# Side-chain replacements in a minibinder against flavodoxin

Target, flavodoxin from the Terrabacteria group: MKTIIVYESTHHGNTKKLVDAIAAAHHVAIIDVTAAARADLSQYETIGIASGVAFGKLYAASEAFVAEGLPEGKNVFFLYTCGKDSGKYADKVSALAEQKNCRVLGVYGCLGYDTYGPFRFIGGIAKGHPNSEDVAQAVAFVGNILKNK

Starting design, a 93-residue minibinder: MSPLMRELVRIMAEIMSLLQEEQLEKEAERLSILADKIVSQGIAGPGQVKAVISFLRMVKKENPDVDEKAYKRIERKLLKLLKKAKEAEAANQ

Folding the sequences together gives this model.
Amino acid sequence: MKTIIVYESTHHGNTKKLVDAIAAAHHVAIIDVTAAARADLSQYETIGIASGVAFGKLYAASEAFVAEGLPEGKNVFFLYTCGKDSGKYADKVSALAEQKNCRVLGVYGCLGYDTYGPFRFIGGIAKGHPNSEDVAQAVAFVGNILKNK
Amino acid sequence: MSPLMRELVRIMAEIMSLLQEEQLEKEAERLSILADKIVSQGIAGPGQVKAVISFLRMVKKENPDVDEKAYKRIERKLLKLLKKAKEAEAANQ
Repeated sequence: MKTIIVYESTHHGNTKKLVDAIAAAHHVAIIDVTAAARADLSQYETIGIASGVAFGKLYAASEAFVAEGLPEGKNVFFLYTCGKDSGKYADKVSALAEQKNCRVLGVYGCLGYDTYGPFRFIGGIAKGHPNSEDVAQAVAFVGNILKNK
Repeated sequence: MSPLMRELVRIMAEIMSLLQEEQLEKEAERLSILADKIVSQGIAGPGQVKAVISFLRMVKKENPDVDEKAYKRIERKLLKLLKKAKEAEAANQ
């Protein structure tokens, strides 16, 4: 299963931490979302999208990639990091992917250190995340994807 | 940072979590600006607490579907803090 993960990460590196560990453990390619918008990804059977969460959604470039850059008819999966997890943050991008005849194989989310707005005055939220357990779970999640359904 | 200011910033962080969960991006930006202003003033007096109460109430008015339990819990904390801030101000006169 030829697989690439398109990632978008911020200054804290929460999502990059997950993606780097996945690429170290599995035979998957990784690409930054801005580079992916200019790349031909038609050779990949499976495309992961990995992003932080802002305002209850994946980051804008990641949403735009799913809407505009994601090839039709692919297997996809989502990874996200968030300051507080409600479990709904990949719903919009999953619906967009399905409109392009993509099959959503799964979604993994975990906490990530967040200092947005007033959070910085209390030292941030989700401090210490992603921790080693969060990372191990992300690696296992992708391992299950790669094992075939 | 004073105890009243610490309590006020914690409540503003609770409001931010609510705004993010409700996907209220414009309101979240406004709260970030308000929080910066309040902290730079260095005082968590009745005026500052009232500004946060007014902000929260405006959010509810413009977005009636927000999580009612979270809204009421946060509002209650702010009203209690306002009472503390008024008592602290009176004690210093």

The site has two parts. One runs from target Y116 and G117, in a loop, into a helical stretch of P118, F119, R120, F121 and I122. The other is a loop carrying F55, G56 and K57. The binder meets both with its first two helices and the loop between them.

All structures and binding changes described here come from computation, and none has been observed experimentally. Each mutant is built from, and compared with, the reference, meaning the best design up to that point. Replacements are always in the binder.

## The contacts at F121, R120 and P118

The V9R, D36Y mutant is predicted to bind far less tightly than the reference, here the starting design. Binder V9 lies against target F121, and binder D36 forms a salt bridge with target R120. The mutant has no reliable pose, so its contacts are unknown. Putting a charge beside an aromatic ring and removing the partner of R120 could each be costly.

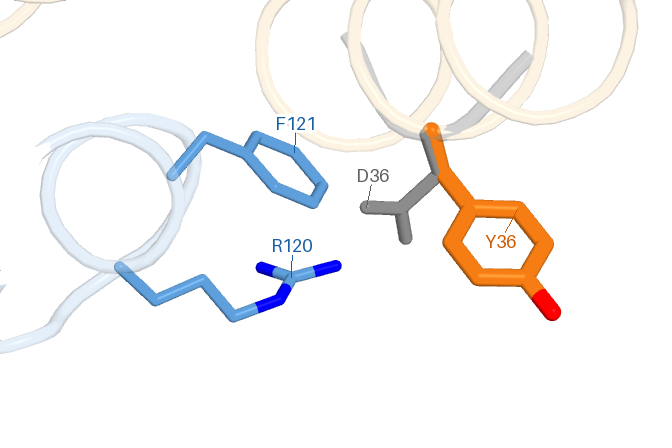
D36Y near target R120 and F121, with the mutant laid onto the earlier pose, the old side chain in gray, the new one in orange and target residues in blue. Here and below, any dashes link polar atoms that lie close in one sampled model; some don't hold up in repeat predictions, and the text doesn't count them.

For M12F with Q20N, the prediction is improved binding. In helix 1, F12 keeps the methionine's contact with target P118, offering a flat ring of the kind that often suits proline. N20 retains a backbone hydrogen bond to target G56, while its shorter side chain trades F119 for F55. Binder Q23 loses touch with F55, and binder E25 gains a salt bridge to target K57. The credit cannot be divided, and both replacements enter the reference.

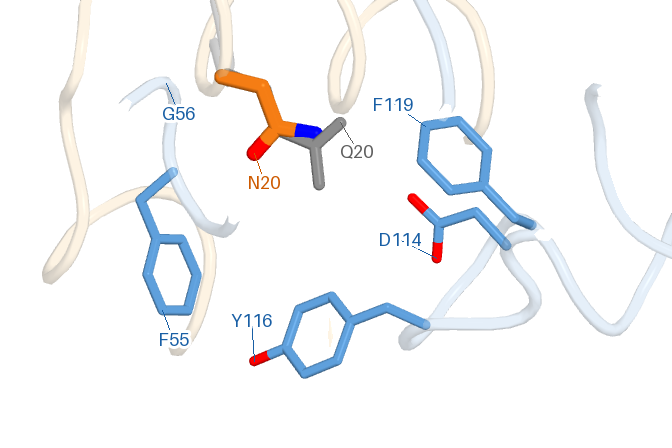
Q20N among target F55, G56, D114, Y116 and F119.

It would seem that M16R with V39D leaves predicted affinity much lower. Binder M16 sits against target Y116, P118 and F119, while V39 in helix 2 meets F121. No dependable pose emerges for the mutant. Both replacements bring charge to a largely nonpolar surface, where the cost of shedding water probably goes unpaid.

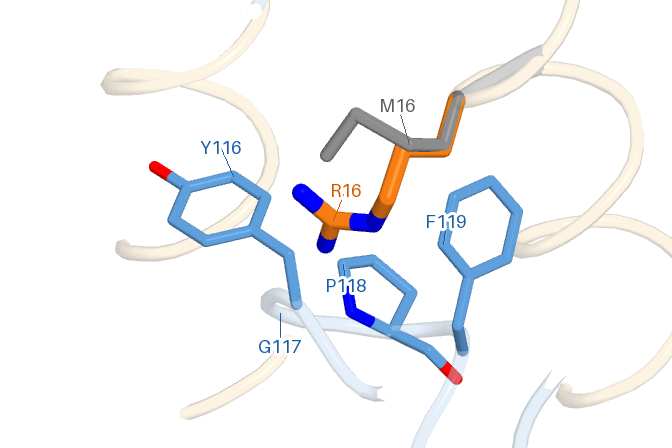
M16R beside target Y116, G117, P118 and F119, with the mutant laid onto the earlier pose.

## Around F55 and F119

The modelled complex with the A28M mutant is far weaker than the reference. Binder A28, in helix 2, rests against target F55, and with methionine there the binder cannot be placed with confidence. This replacement acts alone, and the likely explanation is space: a methyl group fits against the ring where a long side chain does not.

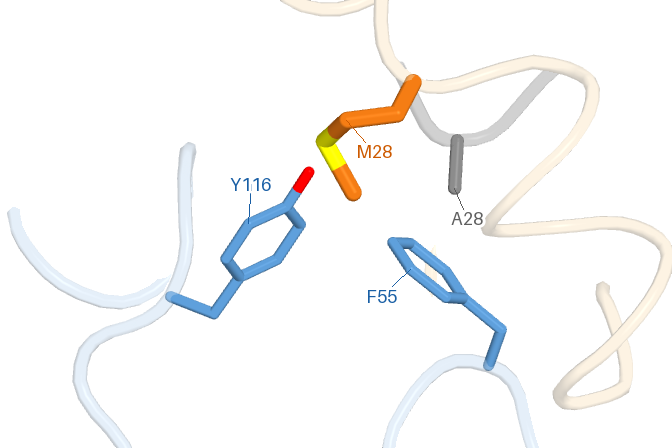
A28M near target F55 and Y116, with the mutant laid onto the earlier pose.

With S17I, the binder is expected to be tighter than the reference. The serine, in helix 1, only grazes target F119. Isoleucine makes firm contact with that ring and also reaches target K84. The gain belongs to this single replacement and probably comes from covering nonpolar surface that serine leaves open. I17 is carried forward.

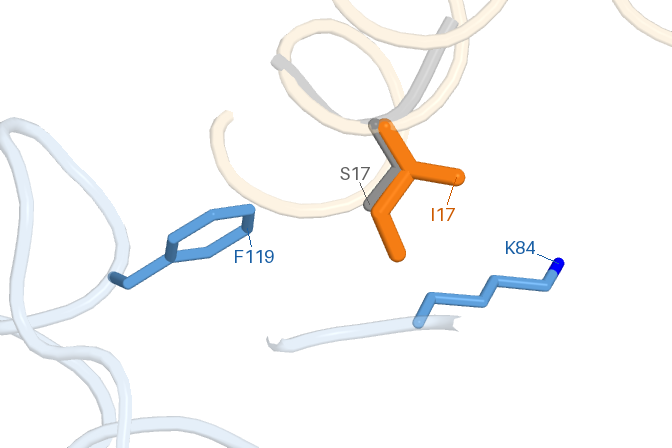
S17I with target K84 and F119.

The N20Q, E21Q, E25Y mutant should, by the prediction, bind much less tightly than the reference. Binder N20 lies against target F55, whereas Q20 only brushes Y116 and F119. Binder E21 hydrogen-bonds to target Y89, whereas Q21 is left skimming K84. Y25 contacts target F55 and G56 but cannot form the salt bridge to K57. Binder Q23 also loses its hold on G56, and A28 its contact with F55. The grip on this loop appears to loosen broadly, though no one replacement can be blamed.

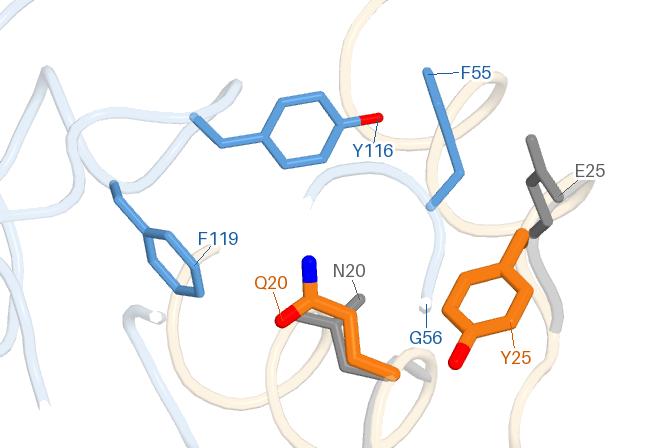
E25Y and N20Q with target F55, G56, Y116 and F119, the old binder laid onto the new pose.

## The face of helix 2 and its neighbours

For E29K, A35S and D36E together, the computed call is improved binding. Binder E29 is only marginally in touch with target F55 and Y116, while K29 settles against F55, plausibly through its long hydrocarbon stem. S35 gives up the alanine's firm contact with target P118 and just skims P118 and F121. E36 preserves the salt bridge to target R120 with a longer arm. The contacts do not establish which change supplies the gain, and all three join the reference.

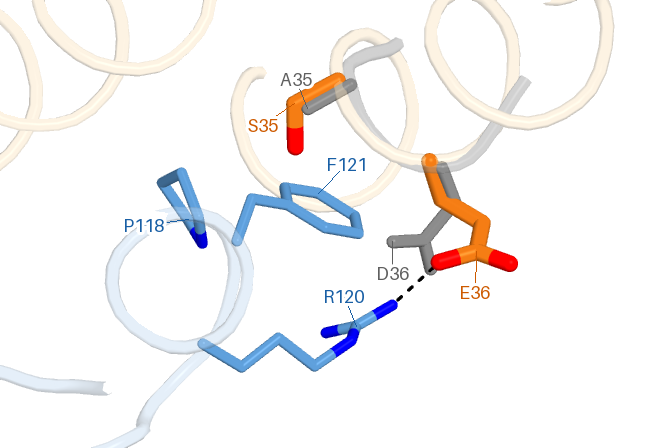
D36E and A35S near target P118, R120 and F121.

F12I with S35Q appears to leave predicted affinity lower. Binder I12 still meets target P118, Q35 makes fuller contact with P118 and F121 than serine does, and binder E36 picks up F121. However, binder M16 loses target Y116 and binder L31 loses P118. The reshaped side chains may shift the fit around the proline, so that new contacts come at the expense of established ones.

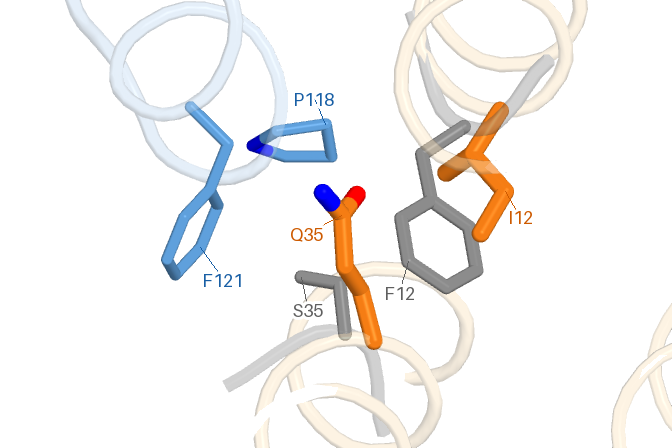
S35Q and F12I beside target P118 and F121.

The complex with the E25M, K29Y mutant is modelled as less tight than the reference. Binder M25 stays against target F55 but has no charge to pair with K57. Y29 makes no lasting contact, where the lysine lies along F55, and binder N20 loses F55 as well. Two more hydrophobic side chains thus end up with less hold on this loop.

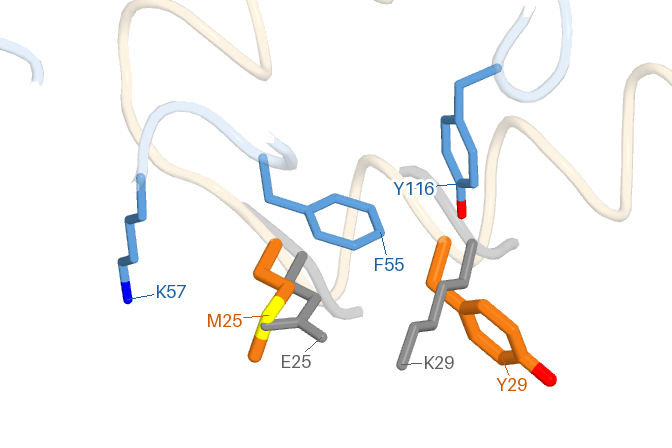
E25M and K29Y near target F55, K57 and Y116.

With S32H, Q48N and I74L, predicted binding is about on par with the reference. Binder S32 lightly touches target Y116, G117 and P118. Histidine makes a firmer contact with G117, and binder E36 gains target F121. Positions 48 and 74, in helices 3 and 4, have no sustained target contact before or after. The added contacts bring no evident benefit, and the reference stands.

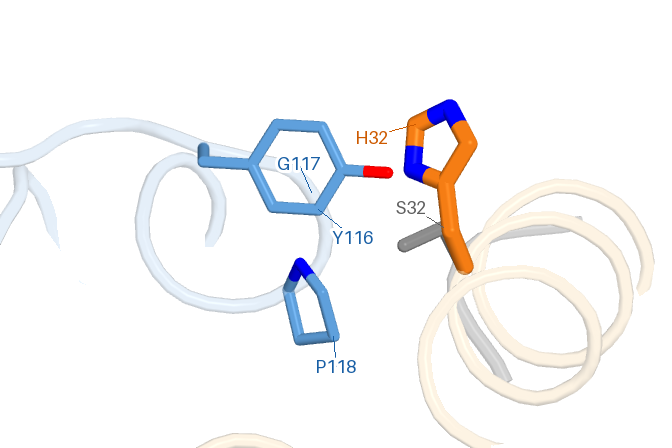
S32H alongside target Y116, G117 and P118.

## The Y116 to I122 stretch and its borders

The A13G, M16F mutant is expected to bind less tightly than the reference. Binder A13 sits against target F119, and glycine leaves only a faint touch on P118 and F119. F16 reaches the same target residues as methionine, Y116, P118 and F119, but binder F12 loses P118. Glycine may destabilize helix 1, or the rigid ring at 16 may displace its neighbour.

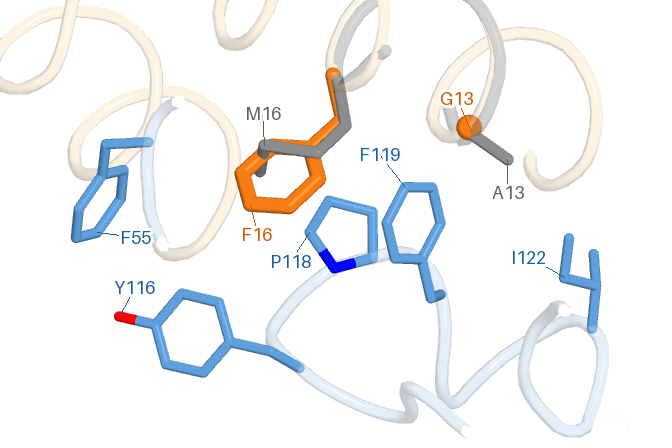
M16F and A13G among target F55, Y116, P118, F119 and I122.

For N20Y with E36Y, the predicted result is weakened binding. Binder Y20 keeps target F55 and adds F119, and binder S32 gains Y116. Y36, though, makes only glancing contact with target R120 and F121, and the salt bridge is gone. That loss plausibly outweighs the added packing, although tyrosine at 20 is not tested separately.

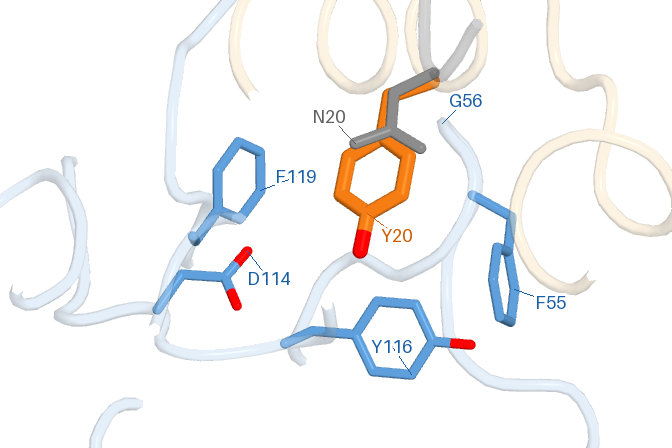
N20Y among target F55, G56, D114, Y116 and F119.

M16I, N20I and V39L together seem to leave computed affinity far lower. In the reference, binder M16 meets target Y116, P118 and F119, N20 meets F55, and V39 meets F121. The mutant yields no trustworthy pose, so the cause is uncertain. All three new side chains are hydrophobic, which suggests that shape matters here as well as nonpolar character.

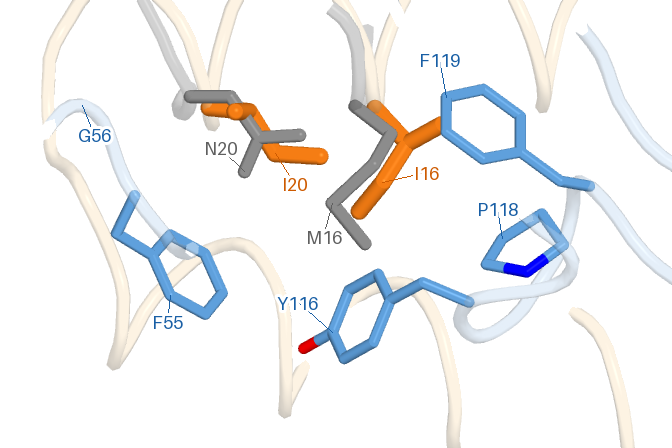
M16I and N20I with target F55, G56, Y116, P118 and F119.

The modelled complex with the M16E, V39M, M58Q mutant is weaker than the reference. Binder E16 retains contact with target Y116, P118 and F119, and M39 retains F121. Position 58, in helix 3, has no regular contact with the target in either form. Unchanged partners do not explain the loss, but a carboxylate at 16 is probably a poor chemical match for those rings.

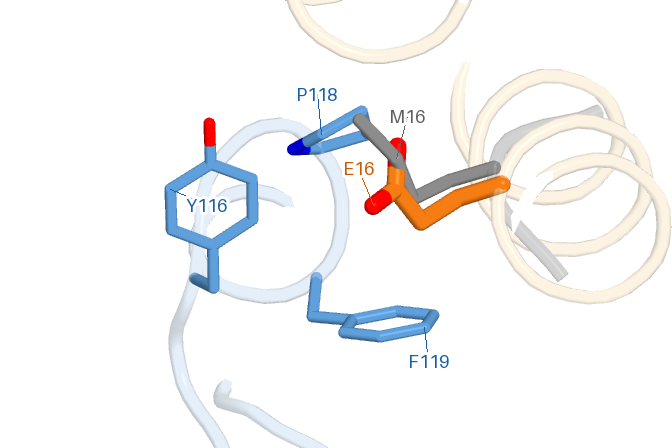
M16E against target Y116, P118 and F119.

## The K57 loop and the P118 patch

With E25L, the binder is predicted to be looser than the reference. Leucine keeps the glutamate's contact with target F55 and loses the salt bridge to K57. Because nothing else is replaced, this is the clearest evidence that the charge at binder position 25 matters. It agrees with the mutants carrying tyrosine and methionine there, which lose the same bridge.

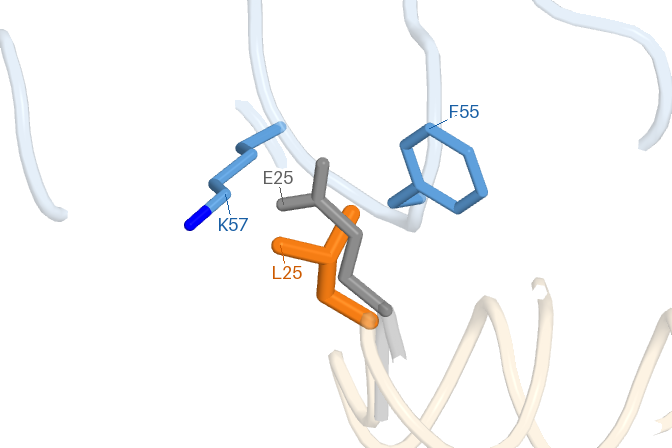
E25L beside target F55 and K57.

The V9L, M16E mutant should have lower predicted affinity than the reference. Binder V9 touches target F121 and I122, while the larger leucine keeps only F121. E16 again lies against target Y116, P118 and F119. Binder E36 makes additional contact with target R120, but binder F12 loses P118. Poorer nonpolar fit along helix 1 is a reasonable reading, with either replacement possibly responsible.

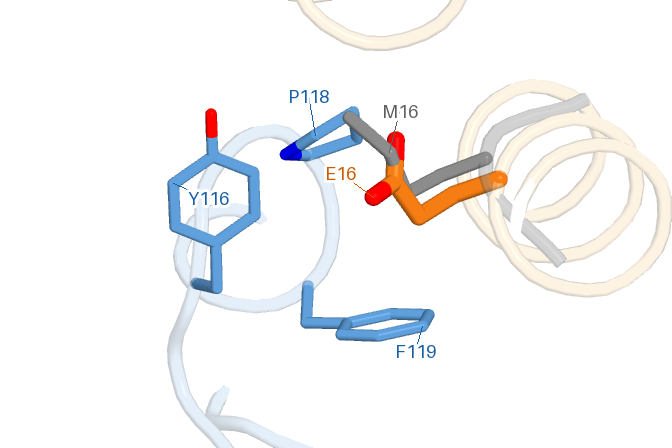
M16E near target Y116, P118 and F119.

For M16E with Q23E, the computed call is weakened binding. Binder E16 keeps the methionine's partners on the target. In the binder's loop, Q23 hydrogen-bonds to the backbone of target G56, whereas E23 stays in contact without that bond, perhaps because a carboxylate cannot donate one as an amide can. Every mutant containing M16E ranks below the reference, which casts suspicion on that replacement, although it never appears alone.

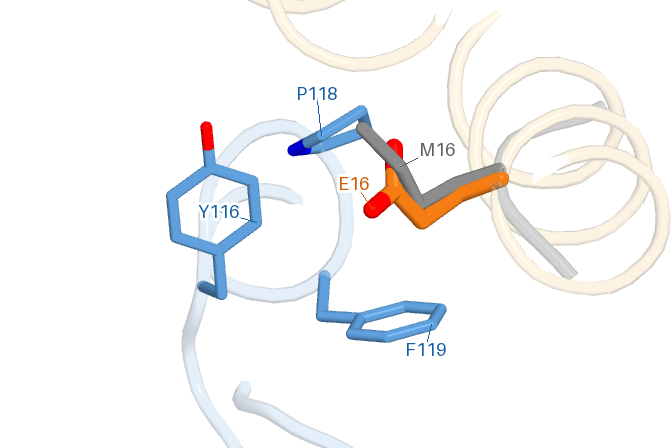
M16E with target Y116, P118 and F119.

## What the site asks of a binder

The best design overall carries M12F, S17I, Q20N, E29K, A35S and D36E. It is predicted to bind far better than the start, and its interface is modelled with confidence.

Final design: MSPLMRELVRIFAEIMILLNEEQLEKEAKRLSILSEKIVSQGIAGPGQVKAVISFLRMVKKENPDVDEKAYKRIERKLLKLLKKAKEAEAANQ

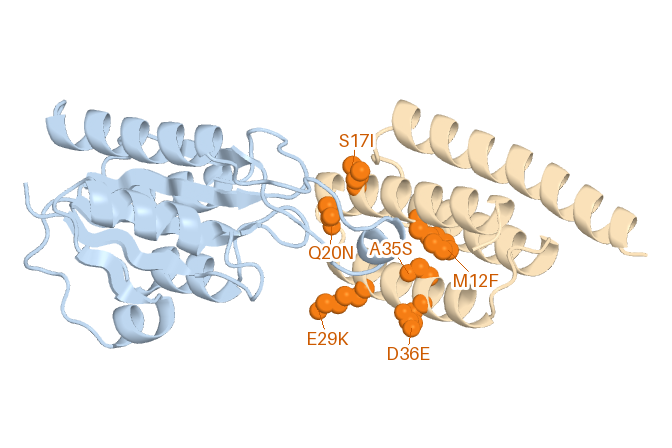
The whole final complex, with the target in pale blue, the binder in pale orange and the side chains that differ from the start as orange spheres.

The predictions favor a closely fitted nonpolar surface over the target's helical stretch. Binder V9 and V39 cover F121, F12 and L31 meet P118, and A13 and I17 lie against F119. A flexible methionine at 16 spans Y116, P118 and F119, and no mutant replacing it matches the reference. Of the gains, only isoleucine at 17 is demonstrated on its own.

At target F55, the predictions favor a small residue at binder position 28, with N20 and K29 alongside. Polar anchors surround the nonpolar contacts: binder E25 pairs with target K57, an acidic residue at 36 pairs with R120, Q23 bonds to the G56 backbone, and E21 bonds to Y89. Among these, the evidence for E25 is the most direct.

The changes to avoid, on these predictions, are bulk at binder position 28, trading either salt bridge for an uncharged side chain, and introducing charge at 9, 16 or 39, though that last warning rests on combined replacements. A larger hydrophobic side chain is favored where it appears to fill open space, as at 17, and is suspect where it disturbs an existing fit.